# Variants of a minibinder against an anti-sigma factor antagonist

The target was an anti-sigma factor antagonist from Pseudomonadota.

Target sequence: METKMSLEITVTPEAIDGKRISIKGSLDSNTAPELQRQIDAEITDTTRTTIMDFKELNFLSSAGLRVIFKTKKVMDKNGGKFLLVNLQPQIKKVFEIIKALDGMNVFKDQDEMDDYLTDMQNKVIDEG

Starting binder sequence: NNFTKEEQKEIVEVLKLVGLPSRGEADDMTDEEQQKLFSRFFEFVAKDQDFVLKMAKKAAKEMQ

The two are predicted to dock like this:
Amino acid sequence: METKMSLEITVTPEAIDGKRISIKGSLDSNTAPELQRQIDAEITDTTRTTIMDFKELNFLSSAGLRVIFKTKKVMDKNGGKFLLVNLQPQIKKVFEIIKALDGMNVFKDQDEMDDYLTDMQNKVIDEG
Amino acid sequence: NNFTKEEQKEIVEVLKLVGLPSRGEADDMTDEEQQKLFSRFFEFVAKDQDFVLKMAKKAAKEMQ
Repeated sequence: METKMSLEITVTPEAIDGKRISIKGSLDSNTAPELQRQIDAEITDTTRTTIMDFKELNFLSSAGLRVIFKTKKVMDKNGGKFLLVNLQPQIKKVFEIIKALDGMNVFKDQDEMDDYLTDMQNKVIDEG
Repeated sequence: NNFTKEEQKEIVEVLKLVGLPSRGEADDMTDEEQQKLFSRFFEFVAKDQDFVLKMAKKAAKEMQ
């Protein structure tokens, strides 16, 4: 018996004023509204960093991707960081294209994300 | 690649809108237009992901 198309969402603190949103299962037109509702409840104008952890996300539809982009737009308005990490192979294809367009901060693992964050910290110091 | 010349032009247009929401190019789109945009994007990727990635890299350089 295969896992039904369902979505399990866990939101945990990440550093100061940050959130990690861990998503398990399938993000499709049936489950995308639940993710949107959780994000609306948890991500505020004081949230400085949002990390979406896709380690257990097995399926992504266009409806799900739209929620992800809307969340990025909120974080951009807040002047915060929006980061995606731990892509599964099926999801990786779409996000490799988006990363090439510089559309989102997408990372294979924690180490790649940490390298990016260090580089962004140095860039702010140089400009400031 | 698996695309006509007209499809290749459409791919570039779609990629610009998908990849540059932080630059404001997608801000004027309705929810229905955004849904169609992302659905079309998935269709192109499903048909020939390597070509779409190649076009994305070219588009990103032109937008700099």

All structures and binding outcomes described here were predicted by computation, not measured.

## Trial 1. p.Leu53Pro

Binder Leu53, in helix 3, rested against target Ile97. Proline was expected to reduce affinity sharply relative to the starting design, which remained the reference. No reliable binding mode emerged, probably because proline both distorted the helix and removed a hydrophobic contact.

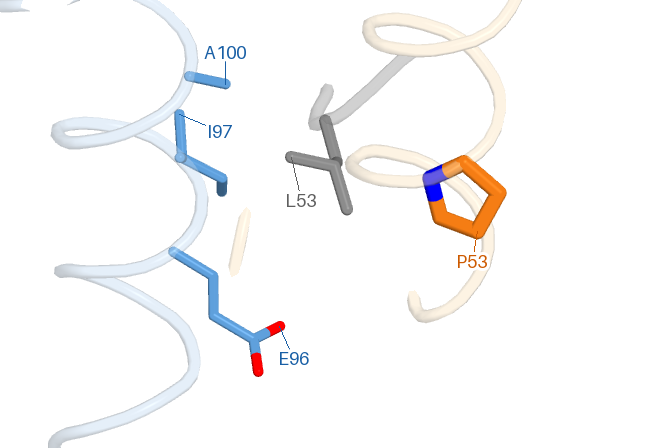
p.Leu53Pro overlaid on the reference pose, with the old side chain gray, the new one orange and target Glu96, Ile97 and Ala100 blue. Each close-up shows one of several predicted models, with close polar atoms joined by dashes; the text counts only contacts that most of the models share.

## Trial 2. p.Phe38Arg

In binder helix 2, Phe38 contacted target Ser62, Leu65, Arg66 and Phe69. A large loss of affinity was expected with arginine, and the binder could not be placed with confidence. The change presumably sacrificed aromatic packing while bringing positive charge near target Arg66.

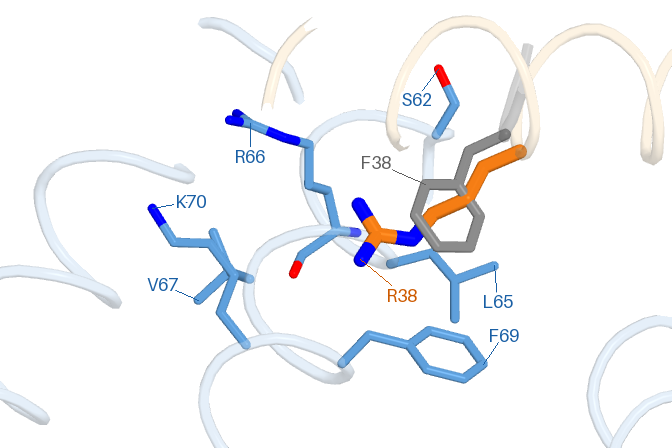
p.Phe38Arg superimposed on the reference pose, near target Ser62, Leu65, Arg66 and Phe69.

## Trial 3. p.Asp27Asn

Binder loop residue Asp27 formed a salt bridge with target Lys73. Its neutral counterpart left predicted affinity about the same and was not adopted. Asn27 only grazed the lysine, suggesting that the charge pair contributed little.

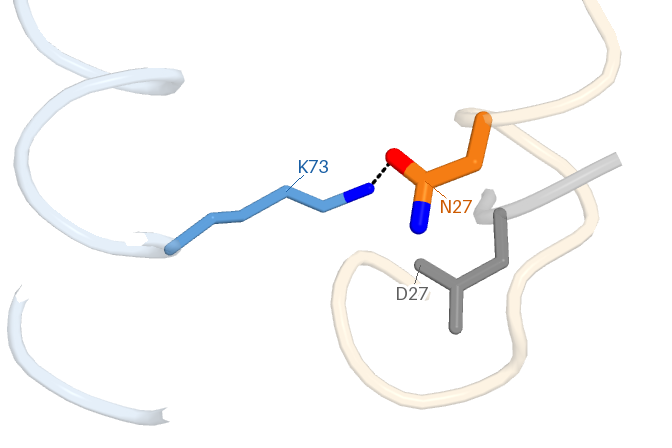
p.Asp27Asn beside target Lys73.

## Trial 4. p.Phe38Val

Valine replaced the binder ring that lay against target Ser62, Leu65, Arg66 and Phe69. This was expected to reduce affinity greatly, and no dependable complex was obtained. Hydrophobicity alone seemed insufficient, as valine was probably too small to span the patch.

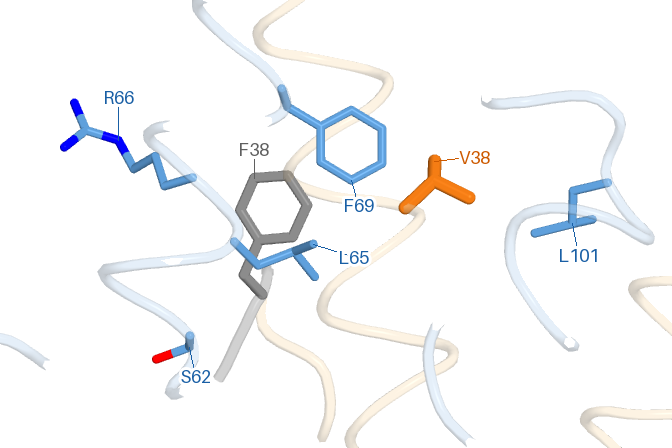
p.Phe38Val laid over the reference pose, with target Ser62, Leu65, Arg66 and Phe69.

## Trial 5. p.Leu15Tyr/p.Ser22Thr/p.Asp27Leu/p.Leu53Lys

In binder helix 1, Leu15 contacted target Leu101, and Ser22 skimmed target Lys72 and Asp76. Binder Asp27 and Leu53 engaged target Lys73 and Ile97, respectively. The combination was expected to reduce affinity severely and gave no credible pose. Placing lysine against hydrophobic Ile97 was a plausible cause, although no change was isolated.

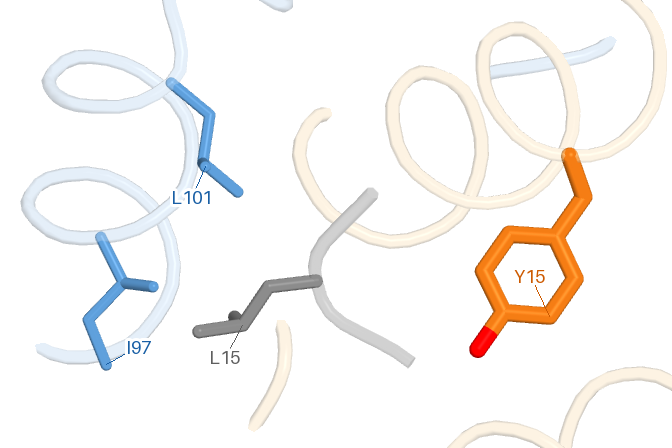
p.Leu15Tyr overlaid on the reference pose, near target Ile97 and Leu101.

## Trial 6. p.Gly19Leu

Gly19, in binder helix 1, made marginal contact with target Leu101, Asp102 and Gly103. Leucine was expected to enhance affinity, and this variant became the reference. Leu19 packed against target Phe69, Leu101 and Gly103, and binder Ser22 also reached Phe69. Meanwhile, binder Leu15, Val18 and Gln35 lost their packing with target Leu101, Phe69 and Arg66, respectively. The benefit could have reflected new packing or a helix steadied by replacing flexible glycine.

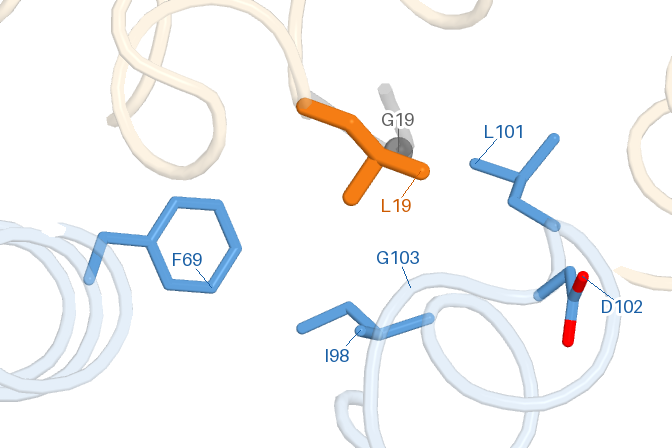
p.Gly19Leu among target Phe69, Leu101, Asp102 and Gly103.

## Trial 7. p.Pro21Val/p.Ser39Asp/p.Gln49Gly/p.Ala59Val

Binder Pro21 (helix 1) and Ala59 (helix 3) scarcely reached target Lys73 and Leu101, respectively. Binder Ser39 (helix 2) hydrogen-bonded to target Ser62, while Gln49 (helix 3) packed against and hydrogen-bonded to target Lys93. Together, the changes were expected to enhance affinity, and all four entered the reference.

Val21 and Val59 now rested on target Phe69 and Leu101, respectively, Asp39 kept the hydrogen bond, and Gly49 made little contact. Binder Leu15 and Val18 regained packing, while Leu19 lost target Phe69 and Gly103. Better hydrophobic coverage or removal of a helical proline may have helped, but no single change could be credited.

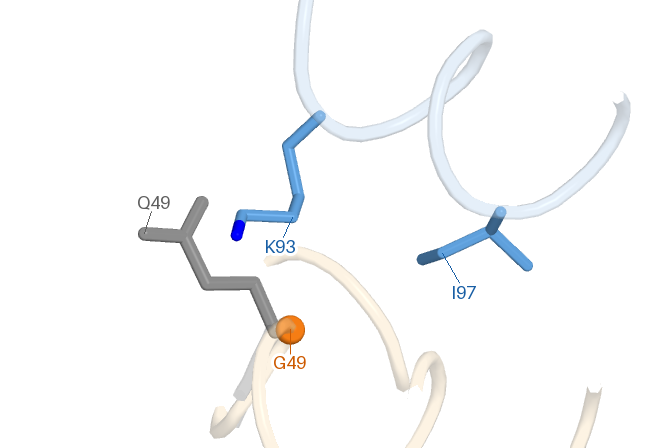
p.Gln49Gly with target Lys93 and Ile97.

## Trial 8. p.Val52Thr

Val52, in binder helix 3, touched target Ile97. Threonine was expected to leave affinity essentially unchanged, so valine stayed. Thr52 preserved the contact, probably through its similar branched shape, and binder Val45 gained packing with target Val94.

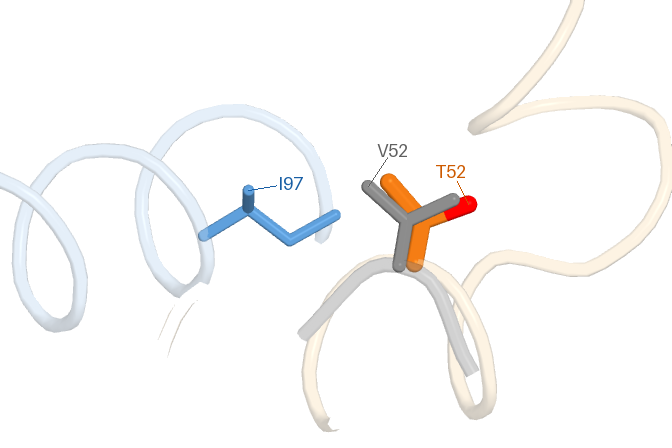
p.Val52Thr next to target Ile97.

## Trial 9. p.Phe38Tyr

This change added a hydroxyl to the binder ring contacting target Ser62, Leu65, Arg66 and Phe69. Predicted affinity was comparable, and the reference stood. Tyr38 kept the same partners, although binder Gln35 lost packing with target Arg66. Taken with arginine and valine, this suggested a need for a large aromatic side chain.

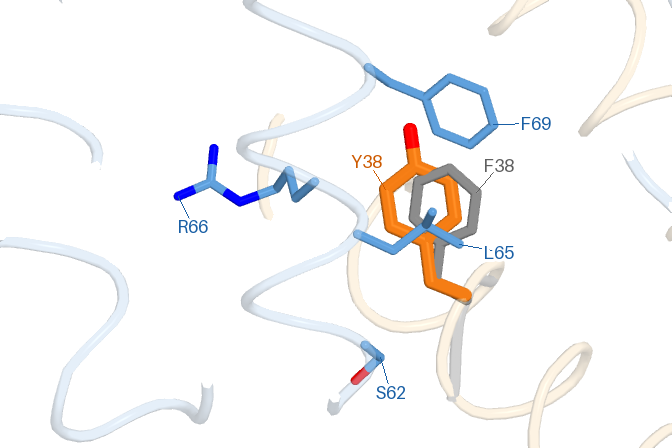
p.Phe38Tyr with target Ser62, Leu65, Arg66 and Phe69.

## Trial 10. p.Ser22Gln/p.Glu25Leu/p.Asp31Glu/p.Asp50Glu

Binder Ser22 touched target Phe69 and Asp102, with a hydrogen bond to Asp102 and a backbone bond to target Lys72. Binder loop residue Glu25 had no stable partner, while Asp31 (helix 2) and Asp50 (helix 3) formed salt bridges with target Arg66 and Lys93, respectively. The set was expected to reduce affinity and was dropped.

Gln22 exchanged the Asp102 hydrogen bond for one to the backbone of target Ile98. Glu31 paired with target Arg66 and Lys70 but no longer packed against the arginine. Glu50 kept its bridge, and Leu25 remained unengaged. The longer side chains at 22 or 31 may have fitted less well, though neither was tested alone.

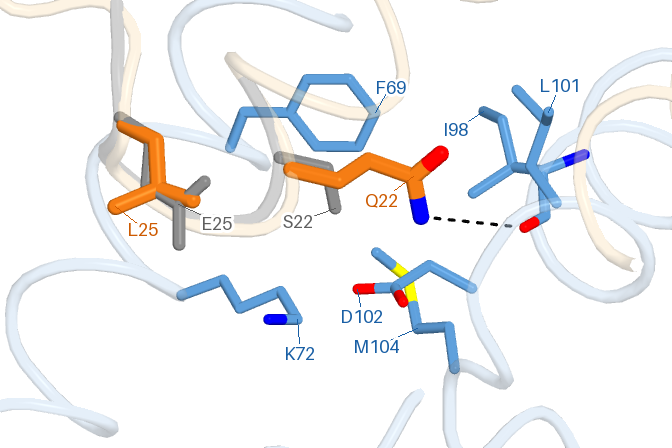
p.Ser22Gln/p.Glu25Leu with target Phe69, Lys72, Ile98 and Asp102.

## Trial 11. p.Leu19Ala

Binder Leu19 contacted target Leu101 and Asp102. Little difference in affinity was expected with alanine, and leucine was retained. Ala19 still touched Leu101, while nearby contacts shifted: binder Ser22 traded target Asp102 for Gly103, and binder Arg23 bonded to the Leu101 backbone. The gain in trial 6 may therefore have owed more to replacing glycine than to leucine's bulk.

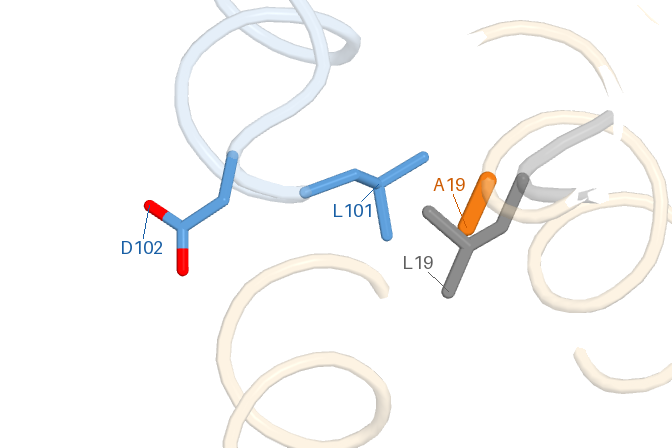
p.Leu19Ala near target Leu101 and Asp102.

## Trial 12. p.Leu15Ala

Binder Leu15 lay against target Leu101. Shortening it had no clear effect on expected affinity, and the reference was kept. Ala15 hardly reached Leu101, but other binder residues around that side chain probably sufficed.

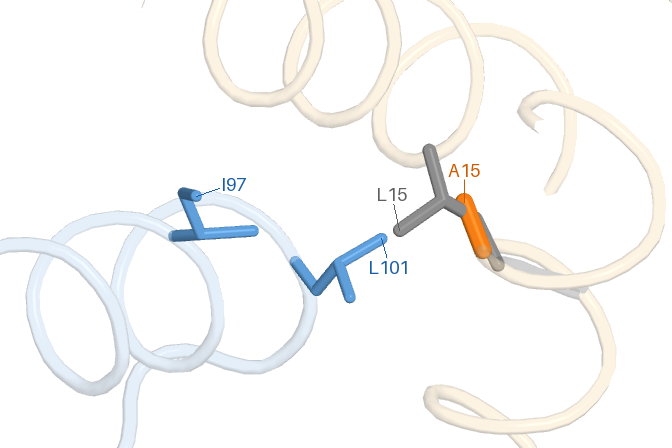
p.Leu15Ala with target Ile97 and Leu101.

## Trial 13. p.Asp39Thr

Binder Asp39 hydrogen-bonded to target Ser62. Threonine was expected to give similar affinity and was not carried forward. Thr39 maintained the bond, although binder Gln35 lost its own bond to that serine and Val18 left target Phe69. Several small polar side chains thus seemed able to fill this role.

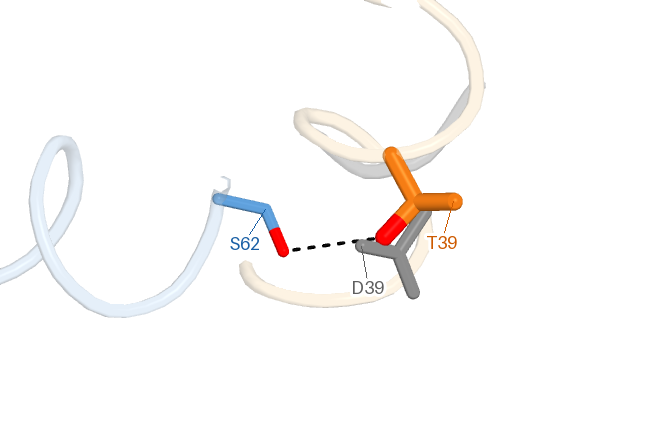
p.Asp39Thr beside target Ser62.

## Trial 14. p.Phe42Leu

Phe42, in binder helix 2, covered target Leu60, Ser61, Ser62, Leu65 and Val94. Leucine was expected to enhance affinity and joined the reference. Leu42 kept all these partners except Leu60. Binder Gln34 and Val45 gained packing with target Arg66 and Val94, respectively, while the Val18 and Gln35 contacts lost in trial 13 again disappeared. The smaller side chain may have let the helix seat better.

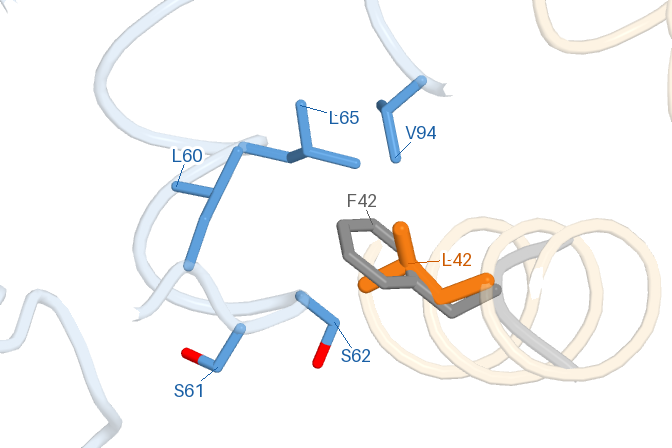
p.Phe42Leu among target Leu60, Ser61, Ser62, Leu65 and Val94.

## Trial 15. p.Ser22Gln/p.Asp27Trp/p.Asp50Tyr/p.Ala56Val

Binder Ser22 engaged target Phe69, Lys72 and Asp102. Binder Asp27 and Asp50 paired with target Lys73 and Lys93, respectively, and Ala56 (helix 3) touched target Leu101. These changes were expected to reduce affinity substantially and were discarded.

Both salt bridges and the hydrogen bond from position 22 to Asp102 vanished. Trp27 found no lasting partner, and Tyr50 leaned on Lys93. Val56 contacted target Ala100 and Leu101, while binder Val59 lost Leu101. Accumulated polar losses or crowding at position 56 could have been responsible.

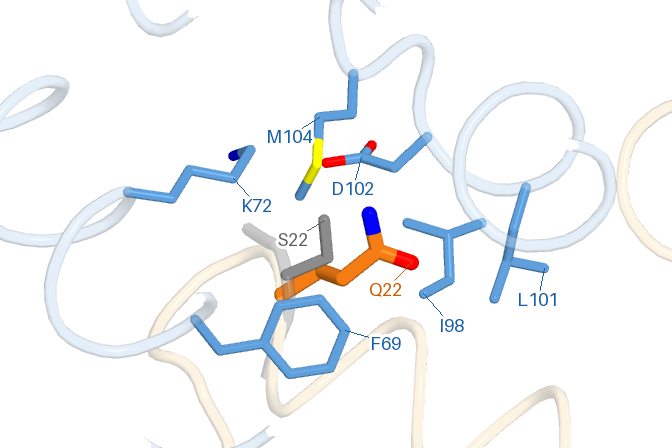
p.Ser22Gln near target Phe69, Lys72 and Asp102.

## Trial 16. p.Asp50Leu

Binder Asp50 formed a salt bridge with target Lys93. With leucine, predicted affinity stayed roughly level, and the reference was unchanged. Leu50 merely brushed the lysine, implying that this bridge was individually dispensable.

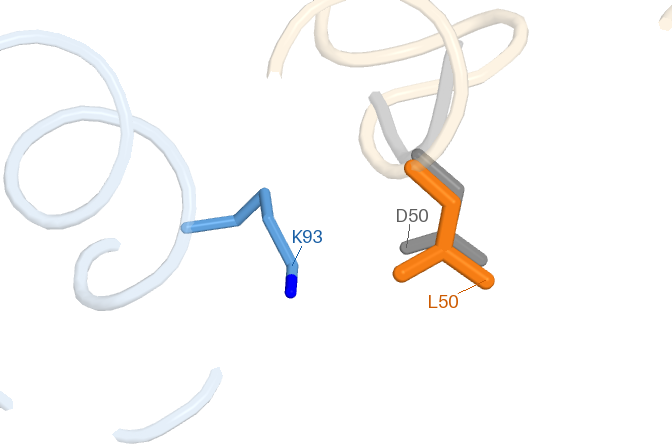
p.Asp50Leu beside target Lys93.

## Final design and target preferences

The best design came from trial 14 and carried p.Gly19Leu/p.Pro21Val/p.Ser39Asp/p.Phe42Leu/p.Gln49Gly/p.Ala59Val. These changes were expected to enhance affinity greatly over the start, and the interface was predicted with confidence.

Final binder sequence: NNFTKEEQKEIVEVLKLVLLVSRGEADDMTDEEQQKLFDRFLEFVAKDGDFVLKMAKKVAKEMQ

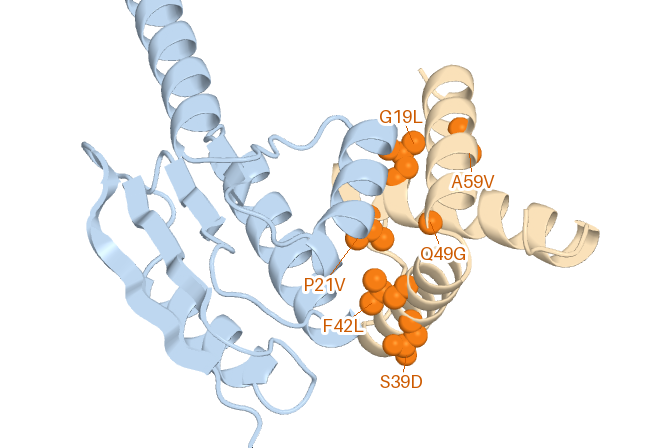
The final complex, with the target pale blue, the binder pale orange and side chains differing from the start as orange spheres.

The predictions favored hydrophobic coverage of target Leu65, Phe69, Val94, Ile97 and Leu101. In binder helix 2, this meant an aromatic ring at 38 and leucine over phenylalanine at 42, alongside Phe41 and Val45, which were never varied. Helix 3 covered target Ile97 with Leu53 and either valine or threonine at 52. Binder position 19 suited leucine or alanine, and valines at 21 and 59 belonged to a favorable combination. A small polar residue sufficed at 39, while Leu15 and the salt bridges from 27 and 50 each appeared dispensable alone.

The predictions disfavored arginine or valine at binder position 38, proline at 53 and glycine at 19. Lysine at 53 and glutamine at 22 also warranted caution, although they were tested only within unfavorable combinations.